# Fitting a minibinder to a DUF7684 protein

This site on the DUF7684 domain-containing protein from Paludibacterium paludis poses a problem of mixed chemistry. An acidic helix lies beside strands and a second helix that carry hydrophobic side chains. A binder has to cover the greasy surface without stranding charges or backbone groups away from water.

The target sequence is: MYRSNISVFSPTEPCSTAGLKKPFAVLLDTRDPLWADSTFLNQKVAELLDMGCRYYVCFGPQSEFVHDQIDDVILNRACEESVLTTFHDDEAITDVVNFFRVVAMSGMVGGLLLADDQKSWLGKL

The starting minibinder, 65 residues long, is: MRLVLSSEVLKRILENGALIVSYSDGSEEEVEISEGMTVEELIELLMKIASEARREGKRASIEPA

Folding the sequences together gives this model.
Amino acid sequence: MYRSNISVFSPTEPCSTAGLKKPFAVLLDTRDPLWADSTFLNQKVAELLDMGCRYYVCFGPQSEFVHDQIDDVILNRACEESVLTTFHDDEAITDVVNFFRVVAMSGMVGGLLLADDQKSWLGKL
Amino acid sequence: MRLVLSSEVLKRILENGALIVSYSDGSEEEVEISEGMTVEELIELLMKIASEARREGKRASIEPA
């Protein structure tokens, strides 16, 4: 029986309260314009790396840009663990959720969704 | 890494026994997939590929061979 759940937080909430054990994967709803703010992006990615996030799945039309910025943060922090980032700029929410559960969360203790527009994800996780 | 992974693409990678890695510098490599590789093992391989490309300052794209 599978018991893996996806925790849902806003991008501005401290992720440490999620109680996630490492390793985990994160799904980022990059439709939120906050992801274009480099200060926010750097701080959030550093927080997630420190918590043991090993896979960053970026969703939305700006997801390639956000993905590239995340790669720069990972590189600059000289992470000892291998970390994967992907972007999904032409997929329906249901398709990226299926990818997240089947592929990204494979081998992970859990998953995290960061989204401001949480209603668009309700019933699809 | 640019990766459009549907379940179908993932199955094709595992069935073909190889994937193509294309890099932002224009180079390519074919990576063999062990017979019987699990999804978890494939993800670990992709993590290594992505991390190595990142250290070389380039982006990787993955597609079935």

All structures and outcomes here are computed predictions, not measurements. Each variant is built on the working design, the best so far, and compared with it.

## The N-terminal loop and helix 2

We begin with M1Q/E40L/M47A. Binder M1, in the N-terminal loop, touches target L84 and hydrogen-bonds through its backbone to H67 and T85. On binder helix 2, E40 meets target G107, while M47 lies across target R54, S82 and L84. The variant ranks far worse. It cannot be placed reliably on the target, so there are no contacts to tell us which change is responsible.

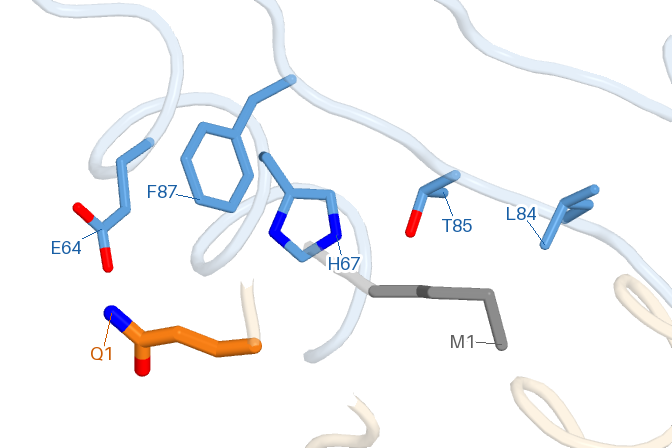
M1Q is overlaid on the earlier pose near target H67, L84 and T85, with the old side chain gray, the new one orange and target residues blue. In every panel, a dashed line is a polar contact in that particular model; a bond that most other predictions lack is treated as absent in the text.

E40P/A50P changes two helix 2 residues: the glutamate beside target G107 and an alanine that grazes target V83 and L84. This is expected to be a much weaker binder, and no dependable binding mode emerges. Proline lacks the amide hydrogen that a helix uses, so distortion of helix 2 is a reasonable guess.

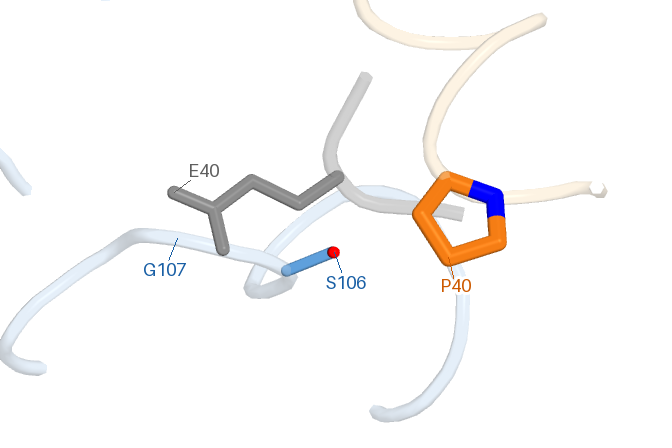
E40P is shown beside target S106 and G107.

E44R/M47A reverses the charge of binder E44, which forms a salt bridge with target R54, and trims the methionine lying over target R54, S82 and L84. It ranks better and becomes the working design. Binder R44 has no lasting partner, A47 still reaches target S82 and L84, and binder V39 picks up target S106. The salt bridge is evidently dispensable here. A smaller residue at 47 may let the helix settle more comfortably, but the two changes cannot be separated.

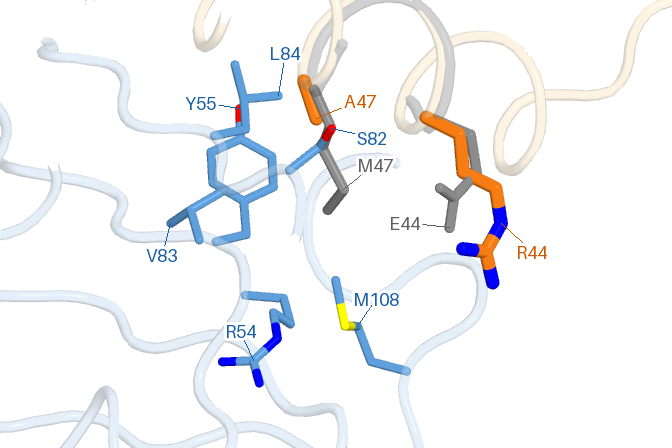
M47A and E44R are shown with target R54, Y55, S82 and L84.

Next comes L3V/I43F. In the binder's loop, L3 rests against target T86, and on helix 2, I43 sits among target Y55, L84 and V103. The pair ranks worse. Binder V3 keeps T86 and adds target F99, whereas F43 keeps Y55 and L84 but loses V103. Perhaps a flat ring fits this junction less well than a branched aliphatic group, although the valine could also be at fault.

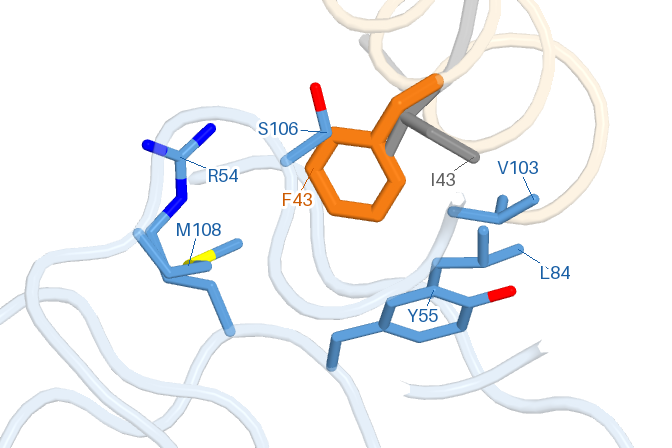
I43F is shown among target Y55, L84 and V103.

In R2S/L5Y/A47V, the binder residues replaced are R2 against target F87, L5 against target F99, and A47 against target S82 and L84. The result ranks far worse, with no convincing placement. Extra bulk at 5 or 47 could crowd the interface, but that is conjecture.

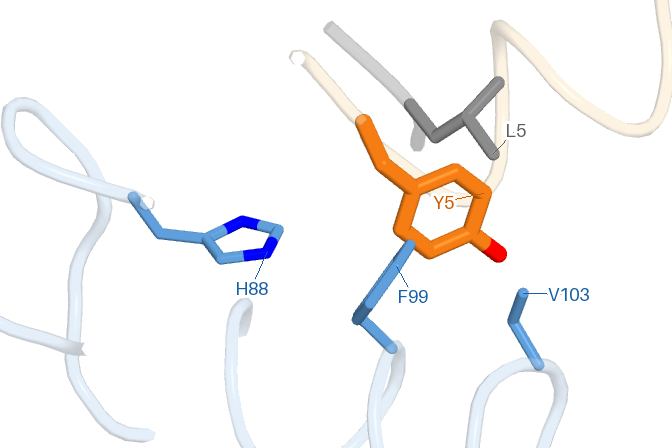
L5Y is overlaid on the earlier pose beside target H88, F99 and V103.

## Where the helices meet the target

S7L/A50Q enlarges two binder residues that make only glancing contact: S7 on helix 1, near target N98, and A50 on helix 2, near target V83 and L84. The variant is expected to be a stronger binder, and both changes carry forward. L7 now leans on target V102. Q50 lies along target L84 and T85, hydrogen-bonding to H67 and to both the side chain and backbone of T85. Elsewhere, binder R59 gains salt bridges to target D71 and D72, while binder V39 and E40 give up contacts with target S106. Either change could help, since leucine covers a hydrophobic spot and the amide finds polar partners.

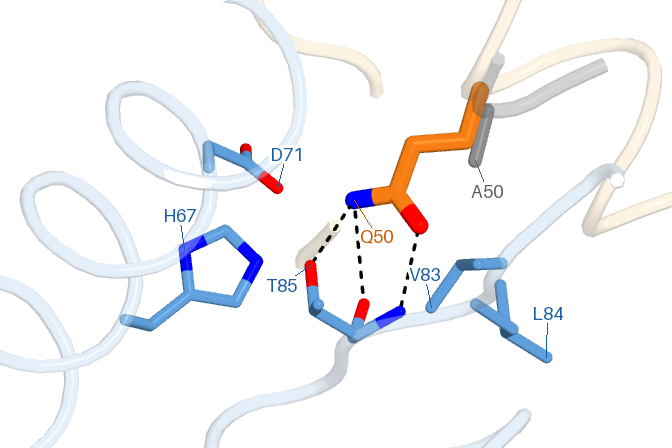
A50Q is shown with target H67, L84 and T85.

L46I/K48E reshapes the helix 2 leucine that touches target L84 and reverses the charge of a lysine skimming target S82. It ranks far worse. I46 still meets L84, and E48 even hydrogen-bonds to S82, but binder M1 loses its backbone pairing with target T85, and binder R59 loses its bridge to target D71. Those distant losses suggest a shift in how the whole binder sits.

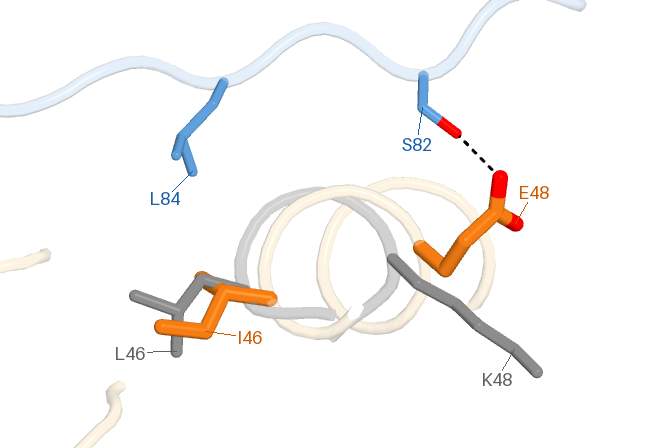
L46I and K48E are shown beside target S82 and L84.

L46E/Q50E/R59P replaces the binder leucine on target L84, the glutamine bonded to target H67 and T85, and the loop arginine paired with target D68, D71 and D72. A much weaker binder is expected, and its position on the target is uncertain. Adding carboxylates near an acidic surface while removing a positive charge is probably costly, as is putting a charge against a leucine.

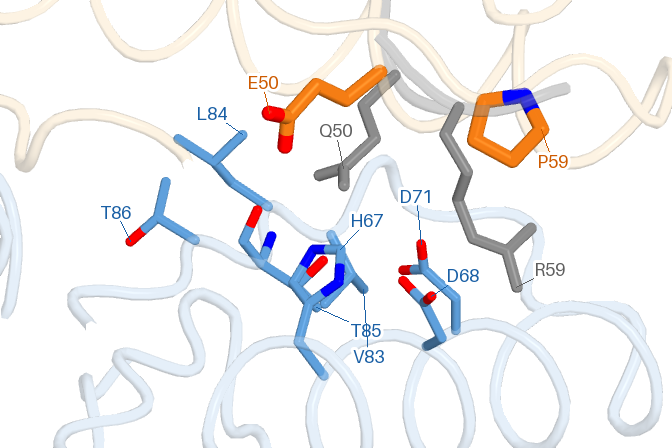
Q50E and R59P are overlaid on the earlier pose near target H67, D68, D71 and T85.

## Along the target strand

R2S/S51T acts near both ends of a target strand. In the working design, binder R2 lies against target F87 and forms salt bridges with E64 and D89, while S51 on binder helix 2 only brushes target S82 and V83. The variant ranks about the same and is not kept. S2 retains the F87 contact without the bridges, and T51 sits against S82 and hydrogen-bonds to the V83 backbone. A loss and a gain may cancel, or neither may matter much.

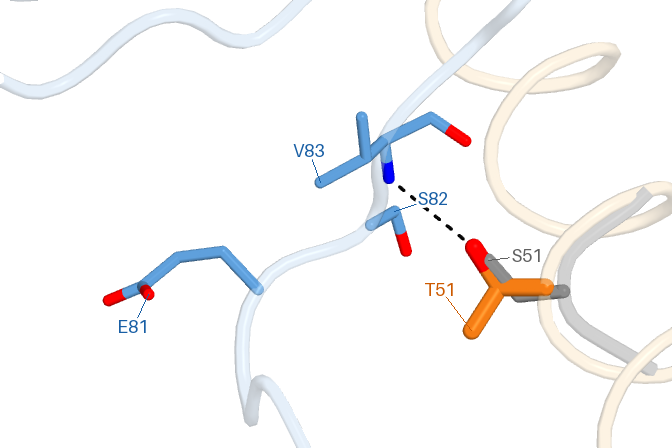
S51T is shown with target E81, S82 and V83.

R2S/V4Y/S51T repeats that pair and also replaces binder V4, a loop residue with no consistent target contact. This ranks far better, and all three changes enter the working design. Y4 lies against target F87, S2 hydrogen-bonds to target E64 and D68, and T51 behaves as in the previous variant. The loop also changes its grip: binder M1 releases its backbone bonds to target H67 and T85, and binder L3 forms its own to H67 and the F87 backbone. Binder L7 gains target V103, while Q50 loses its bond to the target T85 side chain.

Comparison with R2S/S51T singles out V4Y as the decisive addition, at least alongside those two changes. The aromatic contact probably favors the loop's new alignment along the strand.

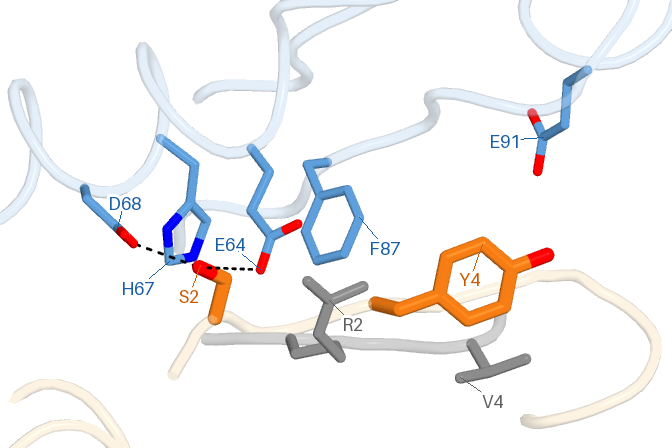
R2S and V4Y are shown near target E64, H67, D68, F87 and E91, with the old binder overlaid on the new pose.

## The patch around target F99 and V103

L5F/V39L/E40L alters binder L5, which contacts target T86 and F99, and two helix 2 residues: V39 on target V103, and E40 on target S106 and G107. It is expected to be a much weaker binder. F5 extends to target L84, but L39 only grazes target V102, and L40 keeps just S106. Binder S2 and L3 lose contacts with target H67, and binder L7 loses V103. The larger side chains may be displacing their neighbors.

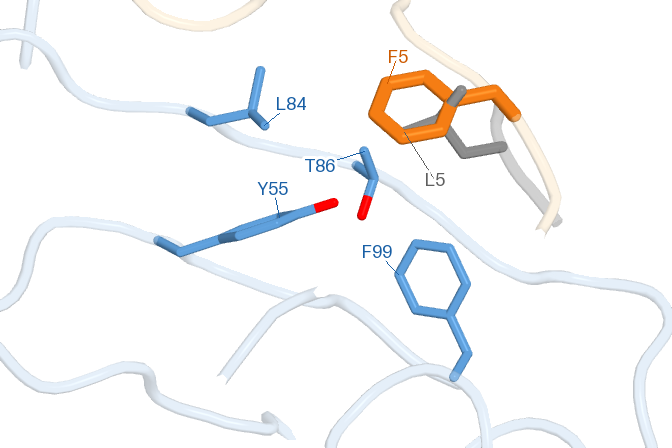
L5F is shown among target Y55, L84, T86 and F99.

Y4L/V39Y/E40L revisits those helix 2 positions and replaces the binder tyrosine on target F87. It ranks far worse. L4 still touches F87, Y39 moves to target V102, and L40 keeps target S106 and G107, while binder S2 loses its hydrogen bond to target E64. Losing the ring at 4 is a plausible cause. However, every variant containing E40L has fared badly, and none tests it alone.

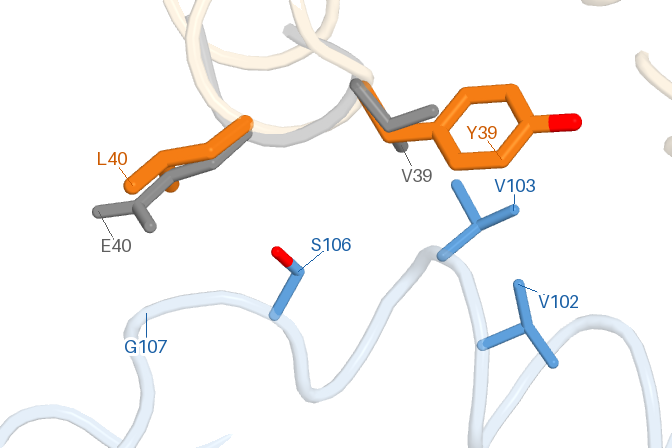
E40L and V39Y are shown with target V102, V103, S106 and G107.

## Helix 2 and the binder's outer surface

L46I/K48E now returns on the working design that carries Y4. As before, binder L46 touches target L84 and K48 skims target S82. This time the pair ranks better and is kept. The local contacts hardly differ and do not explain the gain. Farther away, binder L3 picks up target T86 and Y4 hydrogen-bonds to target E91, while binder V39 and A47 let go of target V103 and S82, respectively. A small repositioning of the helix may suit the new loop arrangement while straining the old one.

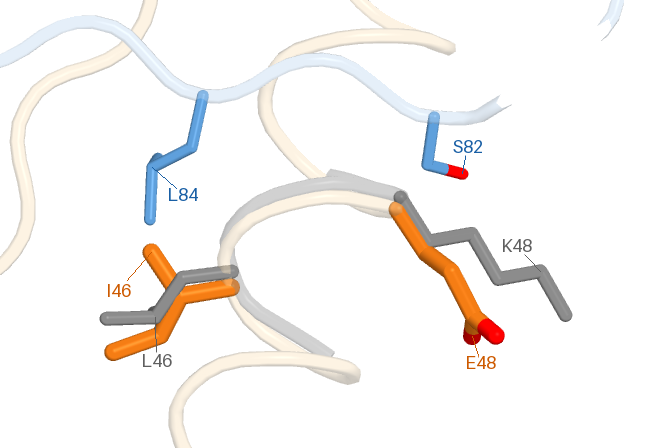
L46I and K48E are shown with target S82 and L84.

E28R/S34P/E56Q changes residues in the binder's second strand, a loop and helix 2, none in regular contact with the target. The ranking is essentially unchanged, and the working design stays as it is. The new residues find no steady partners either, which probably explains the indifference.

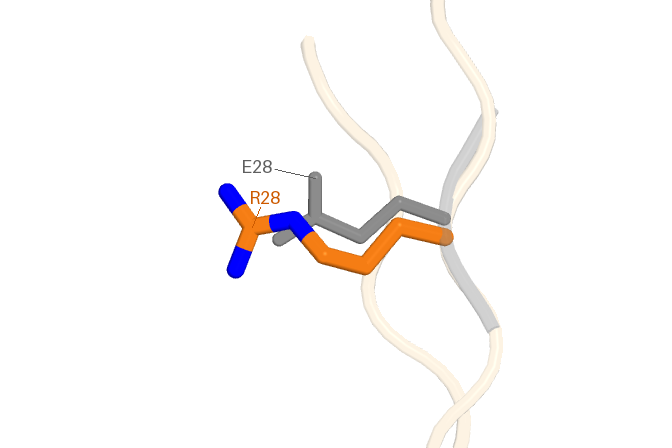
E28R is shown with no target residue close enough to draw.

## The target's acidic helix

L10I/R54N/R59M changes binder L10, on helix 1 against target V103, and two binder arginines. R54, on helix 2, forms a salt bridge with target D71, touches I74, and hydrogen-bonds to T85 and the V83 backbone. R59 pairs with target D68, D71 and D72. The variant is expected to be a far weaker binder. I10 keeps V103, but N54 scarcely reaches target D71 and L75, and M59 has no stable contact. Binder T51 also loses its bond to target V83. The likeliest explanation is the loss of long, positive side chains facing the aspartates.

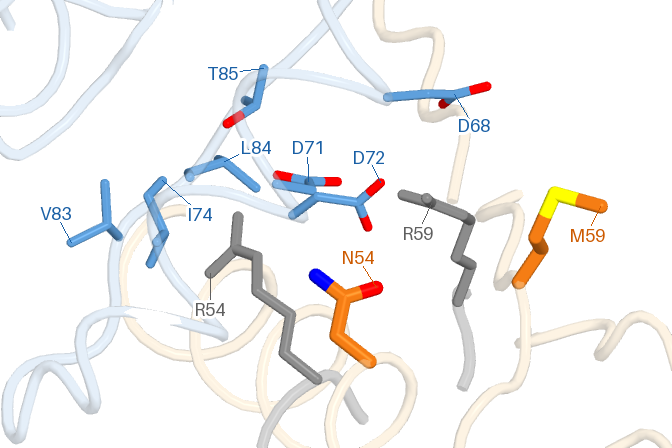
R54N and R59M are shown with target D68, D71, D72 and I74.

L5I/R54P replaces the binder leucine on target T86 and F99, along with the helix 2 arginine that bridges to target D71. It ranks far worse and yields no trustworthy pose. Proline would remove the arginine's side-chain interactions and could disturb the helix, though a cost from L5I cannot be excluded.

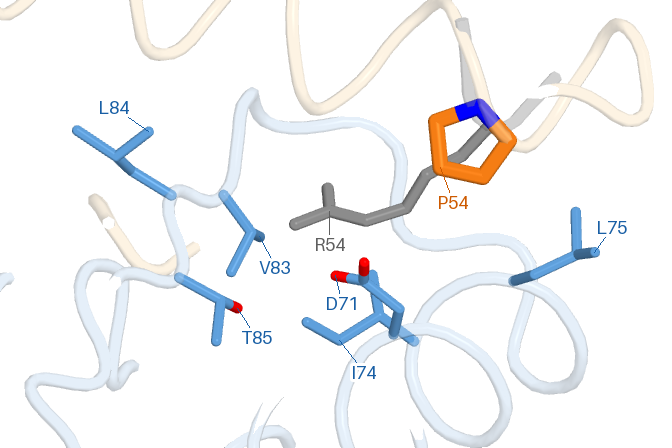
R54P is overlaid on the earlier pose near target D71, I74, V83 and T85.

## The interface as a whole

The best design carries R2S/V4Y/S7L/E44R/L46I/M47A/K48E/A50Q/S51T. It ranks far better than the start, and its interface is predicted with confidence.

Its sequence is: MSLYLSLEVLKRILENGALIVSYSDGSEEEVEISEGMTVEELIRLIAEIQTEARREGKRASIEPA

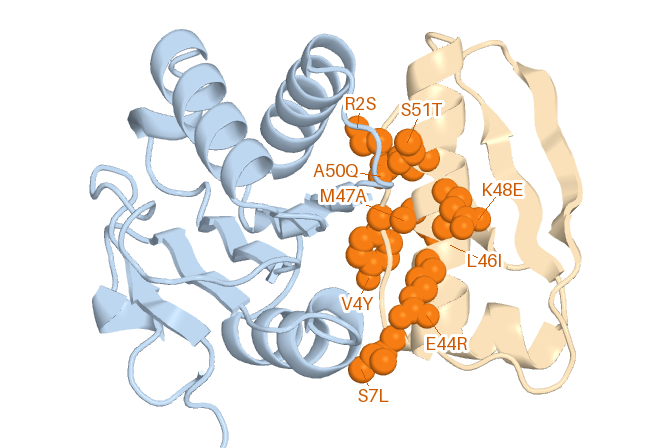
The final complex is shown with the target pale blue, the binder pale orange and the side chains that differ from the start as orange spheres.

The predictions favor a binder loop that follows the target strand, with a small polar residue at 2, backbone pairing from 3, and tyrosine at 4 against target F87 and E91. That tyrosine is the best-supported single change. Over the hydrophobic surface they favor aliphatic side chains: binder leucines at 5, 7 and 10 across target F99, V102 and V103, and binder I43, I46 and a small A47 around target L84. Neutral hydrogen-bonding residues, binder Q50 and T51, serve the target backbone at T85 and V83, while binder arginines at 54 and 59 answer the acidic helix.

The variants that the predictions disfavor put proline in helix 2, larger side chains at binder 5, 39 or 43, leucine at 40, acids at 46 and 50, or neutral residues at 54 and 59. Those changes all come in combinations, so each warning is provisional. As L46I/K48E shows, the same pair can rank worse or better depending on the rest of the binder.